Scientist: The site on this ArsR family transcriptional regulator mixes greasy helical surface with charged side chains. How does a minibinder cover the first without paying to bury the second?

The target sequence is: MITDIDFFNVLSDETRRRMLSLLLTEDELSVCELCHAVDCAQPKVSRHLAKMRQSKLLAVRRDGVWMYYRINPQLPAWAFKIVQLMAQAGESTQLLVRDRNRLLSMPDRPVRETRPTAPTTVTPMQPRVAGNTATVFDAGVRLVR

The 64-residue starting binder is: DKSDLDELYNLASEALKNQYPDLSSAEYEKGERKAKNAKSFEELIKYFAKLVKELKEKEKKRKQ

Computed backbone of the complex, before any changes:
């Protein structure tokens, strides 16, 4: 699965942590959405995404001309929990708030084709992040112990 | 916030013990002090990234 060295090395970079925080609140994001949200040139974002995919922290799916990235659902519970802790600690920081606002206001976001579920909709609980996080946390915490 | 840093340390430490079962307790104790003094997730994550890099190098030398 993911190795310990790749995981911590991947998380040591601020831009990658920002992208991971966005992916925790969104189900999947395209390369252009990530570039816009973190305000970073696509060549750099693509290199970050490739590193995270090679380490198996992210999974990728092709949908037409778009590549969508998501947090790997096969991630070990300990790794997923650390990512959640990181995102929670930065949740109200000015930088992460800005990233989320840029994403939400992005013009011309790629249209997901036929998925019946809305992308990272909205409201499992108030807020949806807490609902999704709580479910995964419970399973991950129990499995780690 | 401090309890979150302690939880990160515990999760990372447990994962490293599973991956590197031959680690000495002194290395884990050093990480414990680092977690106690860390001011941010970034500081602690960078510490573990460096530690794992060193552990991988030790493992390679033993396998020769």
């Amino acid at each position: 699965m993911i190795t310990d060295i790749d995981f911590f090395n991947v998380l040591s970079d601020e831009t990658r942590r920002r992208m991971l925080s966005l992916l925790l609140t969104e189900d999947e994001l395209s390369v252009c959405e990530l570039c816009h949200a973190v305000d970073c040139a696509q060549p750099k974002v693509s290199r970050h995404l490739a590193k995270m995919r090679q380490s198996k922290l992210l999974a990728v799916r092709r949908d037409g001309v778009w590549m969508y990235y998501r947090i790997n659902p096969q991630l070990p519970a300990w790794a997923f929990k650390i990512v959640q802790l990181m995102a929670q600690a930065g949740e109200s920081t000015q930088l992460l708030v800005r990233d989320r606002n840029r994403l939400l206001s992005m013009p011309d976001r790629p249209v997901r084709e036929t998925r019946p579920t809305a992308p990272t909709t909205v409201t499992p609980m108030q807020p949806r992040v807490a609902g999704n996080t709580a479910t995964v946390f419970d399973a991950g915490v129990r499995l780690v112990r | 916030d401090k309890s979150d840093l302690d939880e990160l340390y515990n999760l990372a430490s447990e994962a490293l013990k599973n991956q590197y079962p031959d680690l000495s307790s002194a290395e884990y104790e050093k990480g414990e002090r680092k977690a106690k003094n860390a001011k941010s997730f970034e500081e602690l994550i960078k510490y573990f990234a460096k530690l794992v890099k060193e552990l991988k190098e030790k493992e390679k030398k033993r396998k020769q």

Colleague: It uses its first and third helices, which lie against target Phe8, Trp78, Ile82, Leu85 and Met86, with target Asp4, Arg17 and Lys81 nearby. Every structure and outcome here comes from computed models of the interface, not from measurement. Each variant is compared with the reference, the best design so far.

Scientist: What does D4E/E7M/L16R do to the starting binder?

Colleague: It is expected to reduce affinity sharply. In the binder's first helix, Asp4 and Glu7 touch target Leu85, Glu7 pairs with target Lys81, and Leu16 meets target Asp4. Methionine cannot keep that salt bridge, but the variant has no reliable placement, so the cause stays open.

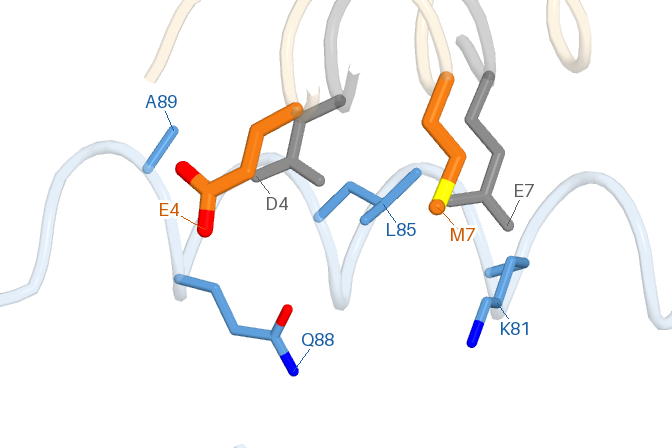
E7M and D4E near target Lys81 and Leu85, with old side chains gray, new ones orange and target residues blue. Only one of the repeated predictions is pictured each time, with dashes for its possible hydrogen bonds; the text goes by what most predictions agree on, which may be fewer bonds.

Scientist: And L11E/Y20K?

Colleague: That ranks far worse. Binder Leu11 rests on target Lys81 and Ile82, whereas glutamate keeps only Lys81. The loop's new Lys20 forms a salt bridge with target Asp4, but binder Lys56 leaves target Ile5. Putting charge beside a hydrophobic patch may cost more than the new ion pair repays.

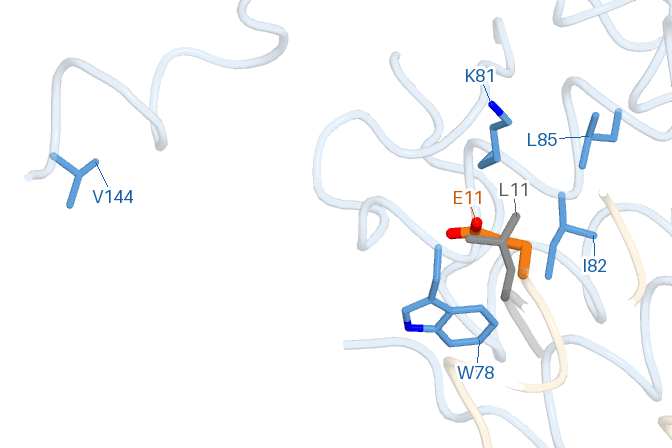
L11E near target Trp78, Lys81, Ile82 and Leu85.

Scientist: A12S/F41Y adds two hydroxyls. How does it fare?

Colleague: It is expected to hurt badly. Binder Ser12 still meets target Phe8, as alanine does. In the third helix, however, Phe41 covers target Leu85, Met86 and Ala89, and tyrosine retains only Ala89. Either hydroxyl could be awkward to bury.

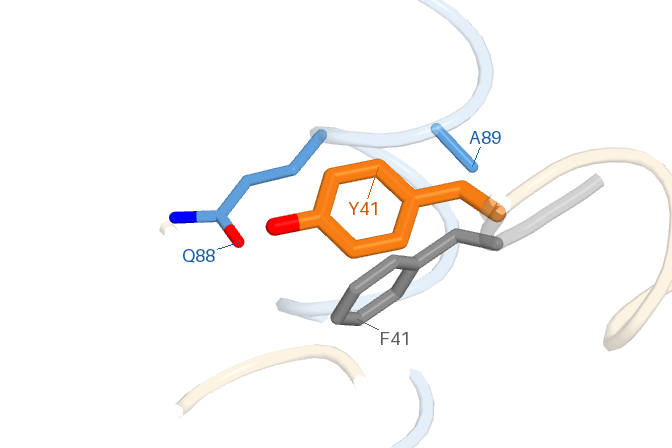
F41Y near target Gln88 and Ala89, with the old binder overlaid on the new pose.

Scientist: What about E14V/A15W?

Colleague: By the score, it is far inferior. Binder Glu14 has no lasting contact, while Ala15 sits against target Trp78. A bulky indole might not fit there, though the model settles on no dependable arrangement to confirm that.

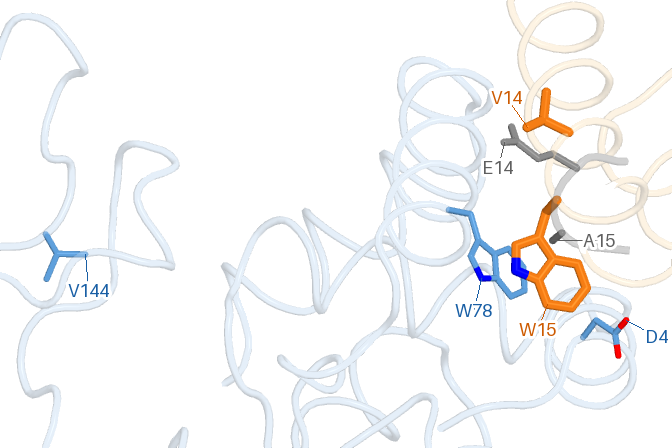
A15W and E14V near target Asp4 and Trp78.

Scientist: Is K56R tolerated?

Colleague: It ranks worse. Lysine and arginine both lean on target Ile5 from the binder's third helix, and both are positive, so the contacts leave the drop unexplained.

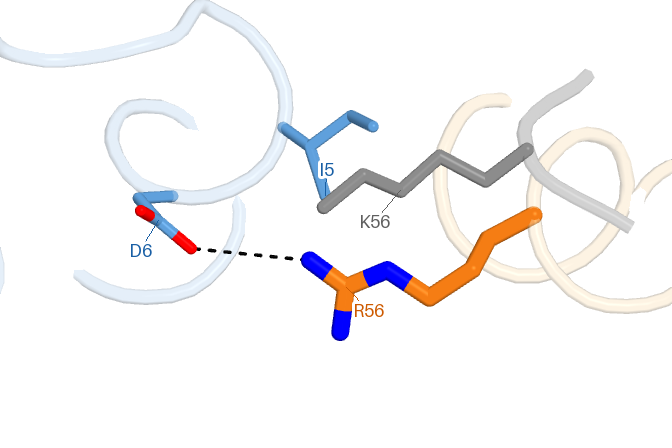
K56R near target Ile5 and Asp6.

Scientist: How about E7L/A12L/Q19H?

Colleague: Expect a large reduction in predicted affinity. In the reference, binder Glu7 pairs with target Lys81, Ala12 faces target Phe8, and Gln19 touches target Asp4. Losing the charge or crowding Phe8 could matter, but the variant's position is too uncertain to tell.

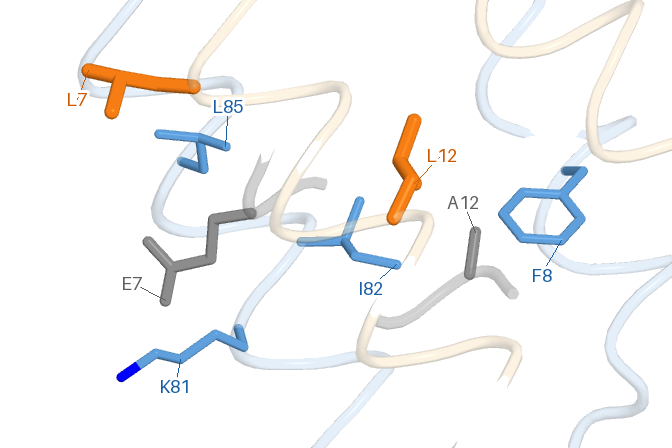
A12L and E7L near target Phe8, Lys81, Ile82 and Leu85.

Scientist: What happens with D4I/L8I?

Colleague: This pair is expected to enhance affinity, and becomes the reference. Binder position 4 extends from target Leu85 to Gln88 and Ala89, while position 8 adds Leu85 to its contact with Ile82. Binder Leu16, Gln19 and Tyr20 let go of target Asp4. Removing an acid from a greasy surface plausibly helps, but neither swap is isolated.

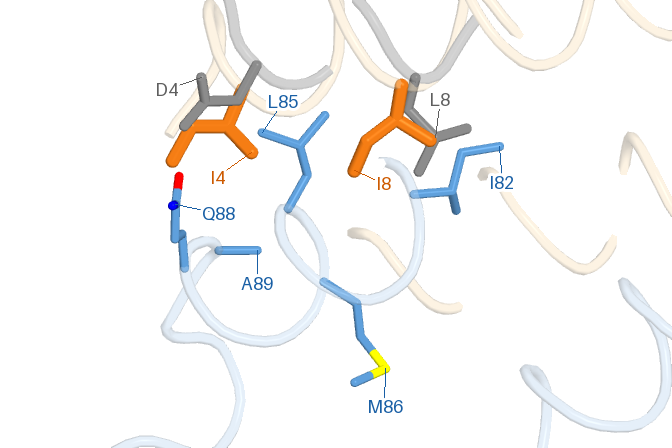
D4I and L8I near target Ile82, Leu85, Gln88 and Ala89.

Scientist: And F48Y/V52I, in the third helix?

Colleague: It is inferior by the score. Binder Tyr48 stays on target Phe8, and Ile52 adds target Asp4 to valine's contacts with Ile5 and Phe8. Perhaps the hydroxyl or the extra bulk fits poorly; the added contact brings no net benefit.

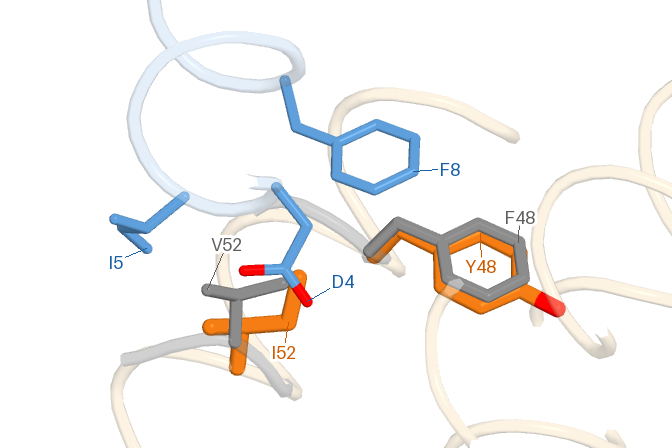
V52I and F48Y near target Asp4, Ile5 and Phe8.

Scientist: What does I45F do?

Colleague: It is expected to help, and is carried forward. The ring keeps isoleucine's contacts with target Phe8, Leu11 and Ser12 and also reaches target Ile82. Binder Ile8 gains target Met86, although binder Glu42 loses its salt bridge with target Arg17. Filling the hydrophobic space between the target's helices seems to outweigh that loss.

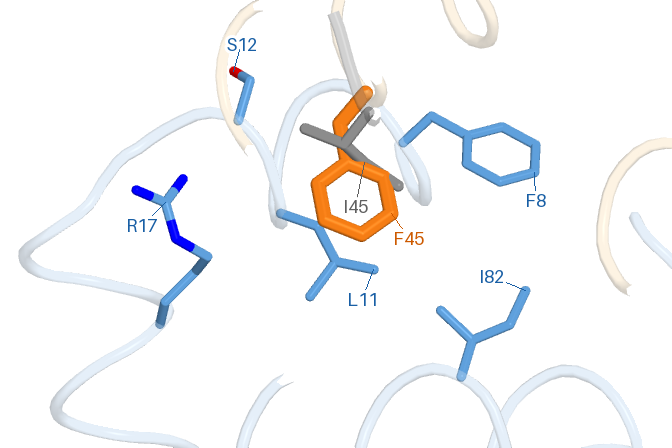
I45F near target Phe8, Leu11, Ser12, Arg17 and Ile82.

Scientist: And F41L, one turn away?

Colleague: It ranks about level, so the reference stays. Like phenylalanine, binder Leu41 touches target Arg17, Met86 and Ala89, and it adds Glu91, including a backbone hydrogen bond. Binder Phe45 picks up target Arg17 and Met86 as Ile8 loses Met86. Either nonpolar side chain appears adequate.

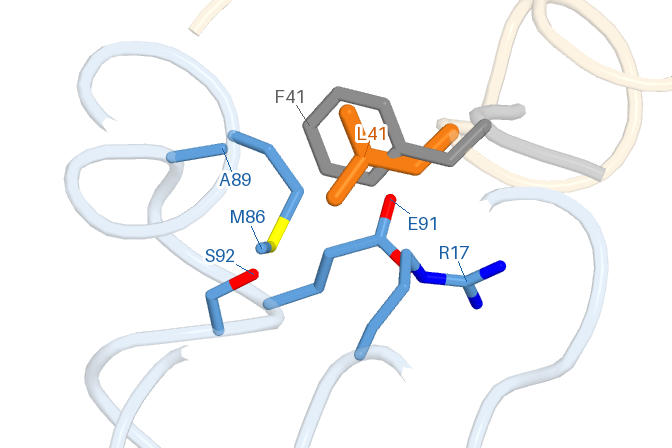
F41L near target Arg17, Met86, Ala89 and Glu91.

Scientist: How does L11V/Q19I compare?

Colleague: It is expected to leave affinity about unchanged. Binder Val11 keeps target Lys81 and Ile82 and adds Trp78. Gln19 only grazes the target's N-terminus, whereas Ile19 meets target Asp4, which also gains a hydrogen bond from binder Tyr20. Those additions do not advance the design.

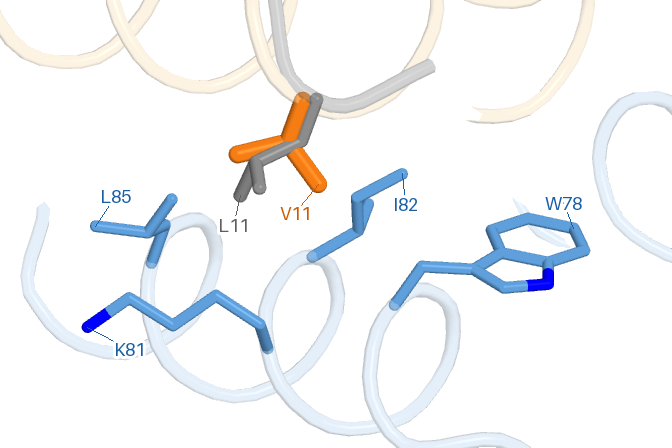
L11V near target Trp78, Lys81, Ile82 and Leu85.

Scientist: What of D1S/K56R?

Colleague: By the score, it ties with the reference. Binder Asp1 touches target Ala89 and hydrogen-bonds to the backbone of Gly90 and Glu91, but lies near Glu91's like charge. Serine gives up both attraction and repulsion, which may cancel. Binder Arg56 rests on target Ile5, and its earlier penalty is not evident in this combination.

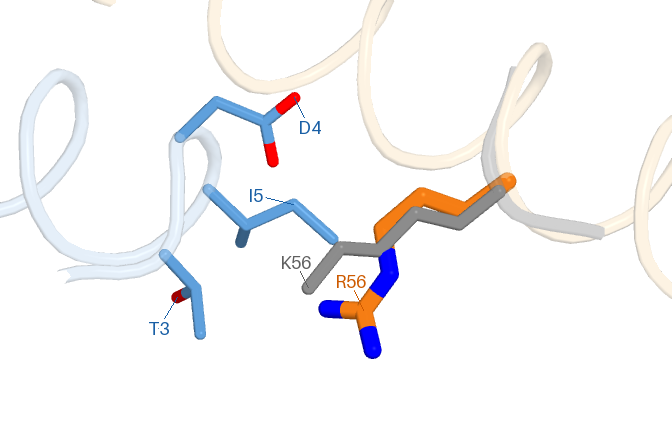
K56R near target Thr3, Asp4 and Ile5.

Scientist: Does K53Q matter?

Colleague: It is expected neither to help nor to hurt. Both side chains at this third-helix position lack a persistent target contact, which may explain the indifference.

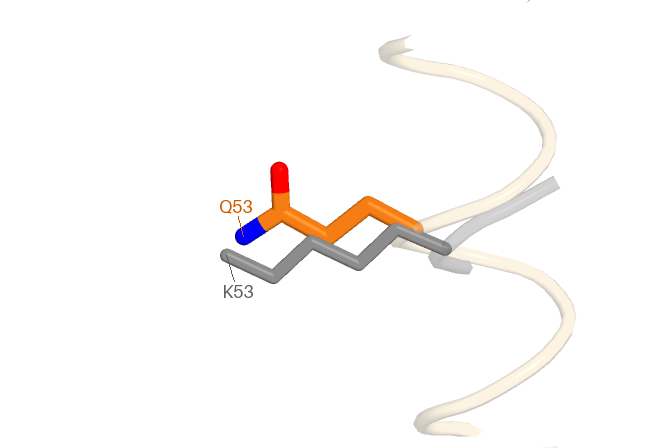
K53Q, with no target residue close enough to draw.

Scientist: What about Q19F/F41L/V52S?

Colleague: Together they are superior by the score, giving a new reference. Binder Phe19 goes beyond glutamine's glancing contacts to lie on target Asp4 and Trp78, and Leu41 again bonds to target Glu91. Binder Ser52 gives up valine's contact with target Phe8 but hydrogen-bonds to target Asp4, as does Tyr20. Since F41L alone is neutral, the aromatic packing or the hydroxyl partners for that carboxylate are likelier causes.

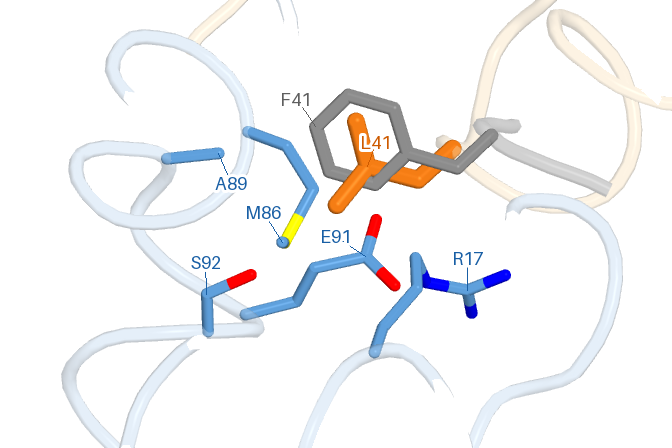
F41L near target Arg17, Met86, Ala89 and Glu91.

Scientist: And L16V/K53M?

Colleague: The ranking hardly moves, and neither is kept. The shorter binder Val16 holds target Phe8 but loses target Asp4, while Met53 settles on target Ile5, which lysine only brushes. One contact may offset the other.

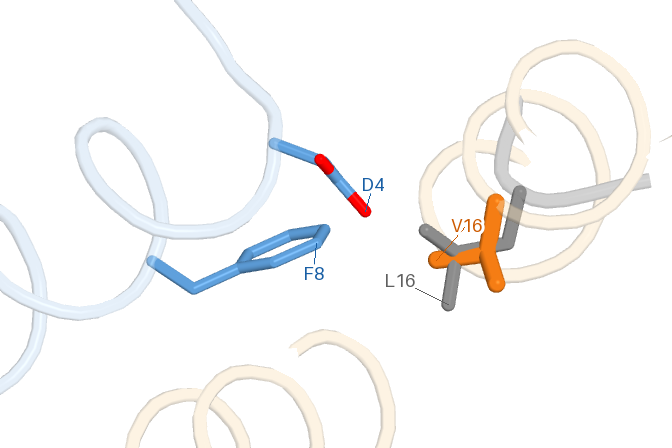
L16V near target Asp4 and Phe8.

Scientist: How does D1S/E42T/A49L fare?

Colleague: It also ranks about even. Binder position 1 sheds faint contacts, Thr42 turns a marginal approach to target Arg17 into a hydrogen bond, and Leu49 adds target Ile5 to alanine's Phe8 and Asn9. Binder Ile4 loses target Gln88. Any benefit may be masked within the trio.

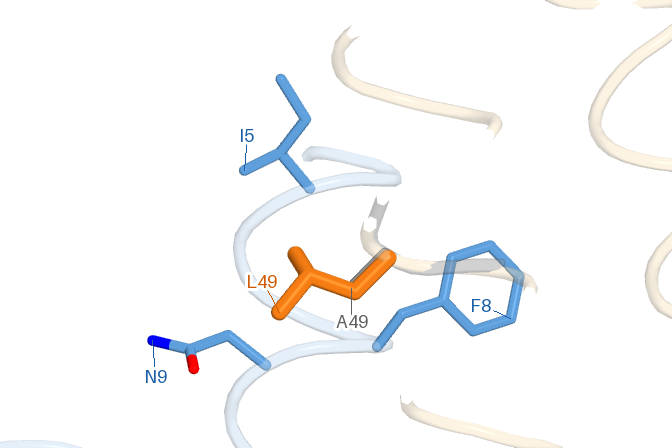
A49L near target Ile5, Phe8 and Asn9.

Scientist: What does I4G/K53R do?

Colleague: Predicted affinity stays much the same, and so does the reference. Glycine abandons binder Ile4's contacts with target Leu85, Gln88 and Ala89, while binder Arg53 gains a hold on target Ile5. Either that compensates, or the earlier gain from D4I/L8I owes more to losing the acid, or to Ile8, than to Ile4's packing.

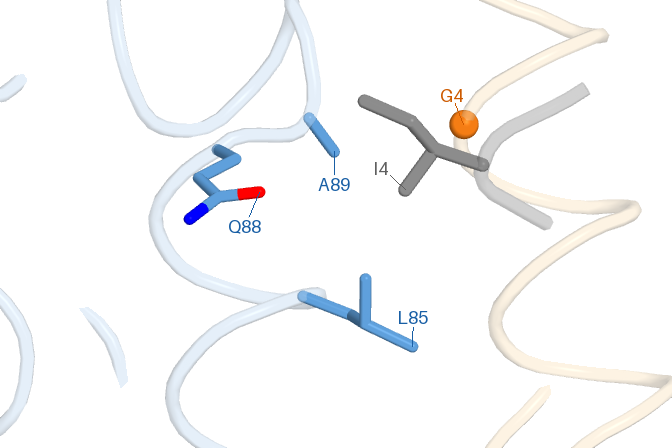
I4G near target Leu85, Gln88 and Ala89.

Scientist: And K17R/A49L?

Colleague: It ranks better, and both swaps are kept. Binder Leu49 again spans target Ile5, Phe8 and Asn9, and binder Phe19 gains target Thr3. Binder position 17 has no stable contact before or after. Leucine's wider coverage is the visible explanation, but the other variant containing it is neutral, so arginine may contribute indirectly.

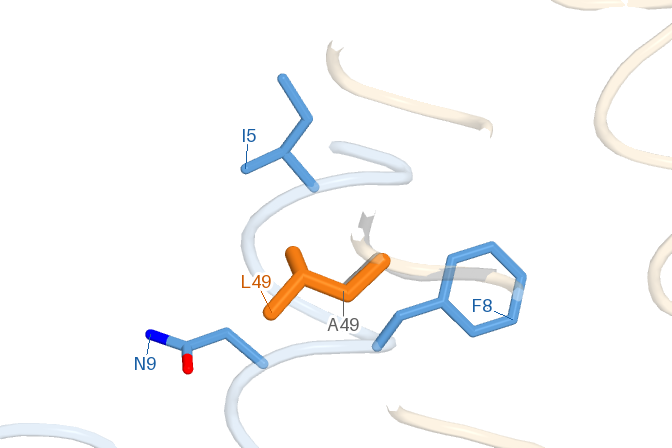
A49L beside target Ile5, Phe8 and Asn9.

Scientist: Which design is best overall?

Colleague: That one, carrying D4I/L8I/K17R/Q19F/F41L/I45F/A49L/V52S. It ranks far better than the start, and its interface is modelled with confidence.

Its sequence is: DKSILDEIYNLASEALRNFYPDLSSAEYEKGERKAKNAKSLEELFKYFLKLSKELKEKEKKRKQ

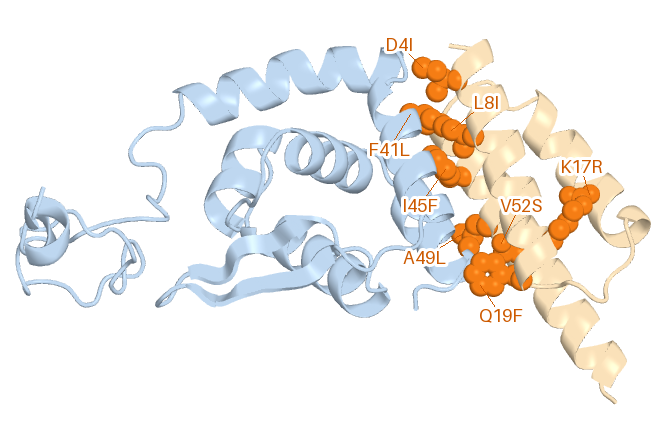
The final complex, with the target pale blue, the binder pale orange and side chains that differ from the start as orange spheres.

Scientist: So what does this target want from a binder?

Colleague: The predictions favor a hydrophobic center. The clearest single gain is binder Phe45, which bridges target Phe8 and Ile82. Binder Ala12, Leu16, Phe48 and Leu49 surround target Phe8, while Ile8, Leu11 and a leucine or phenylalanine at 41 cover the target helix running from Lys81 to Met86. Binder position 4 can be isoleucine, though its packing may be dispensable. At the rim, the favored design puts binder Phe19 against target Trp78 and offers target Asp4 the hydroxyls of Tyr20 and Ser52.

The predictions disfavor variants with charge at binder position 11, tyrosine at 41 or 48, larger residues at 12 or 15, or a nonpolar replacement for Glu7. Those warnings are tentative, since each swap comes with others. Extra contacts at the edges, including salt bridges, do not reliably improve predicted affinity.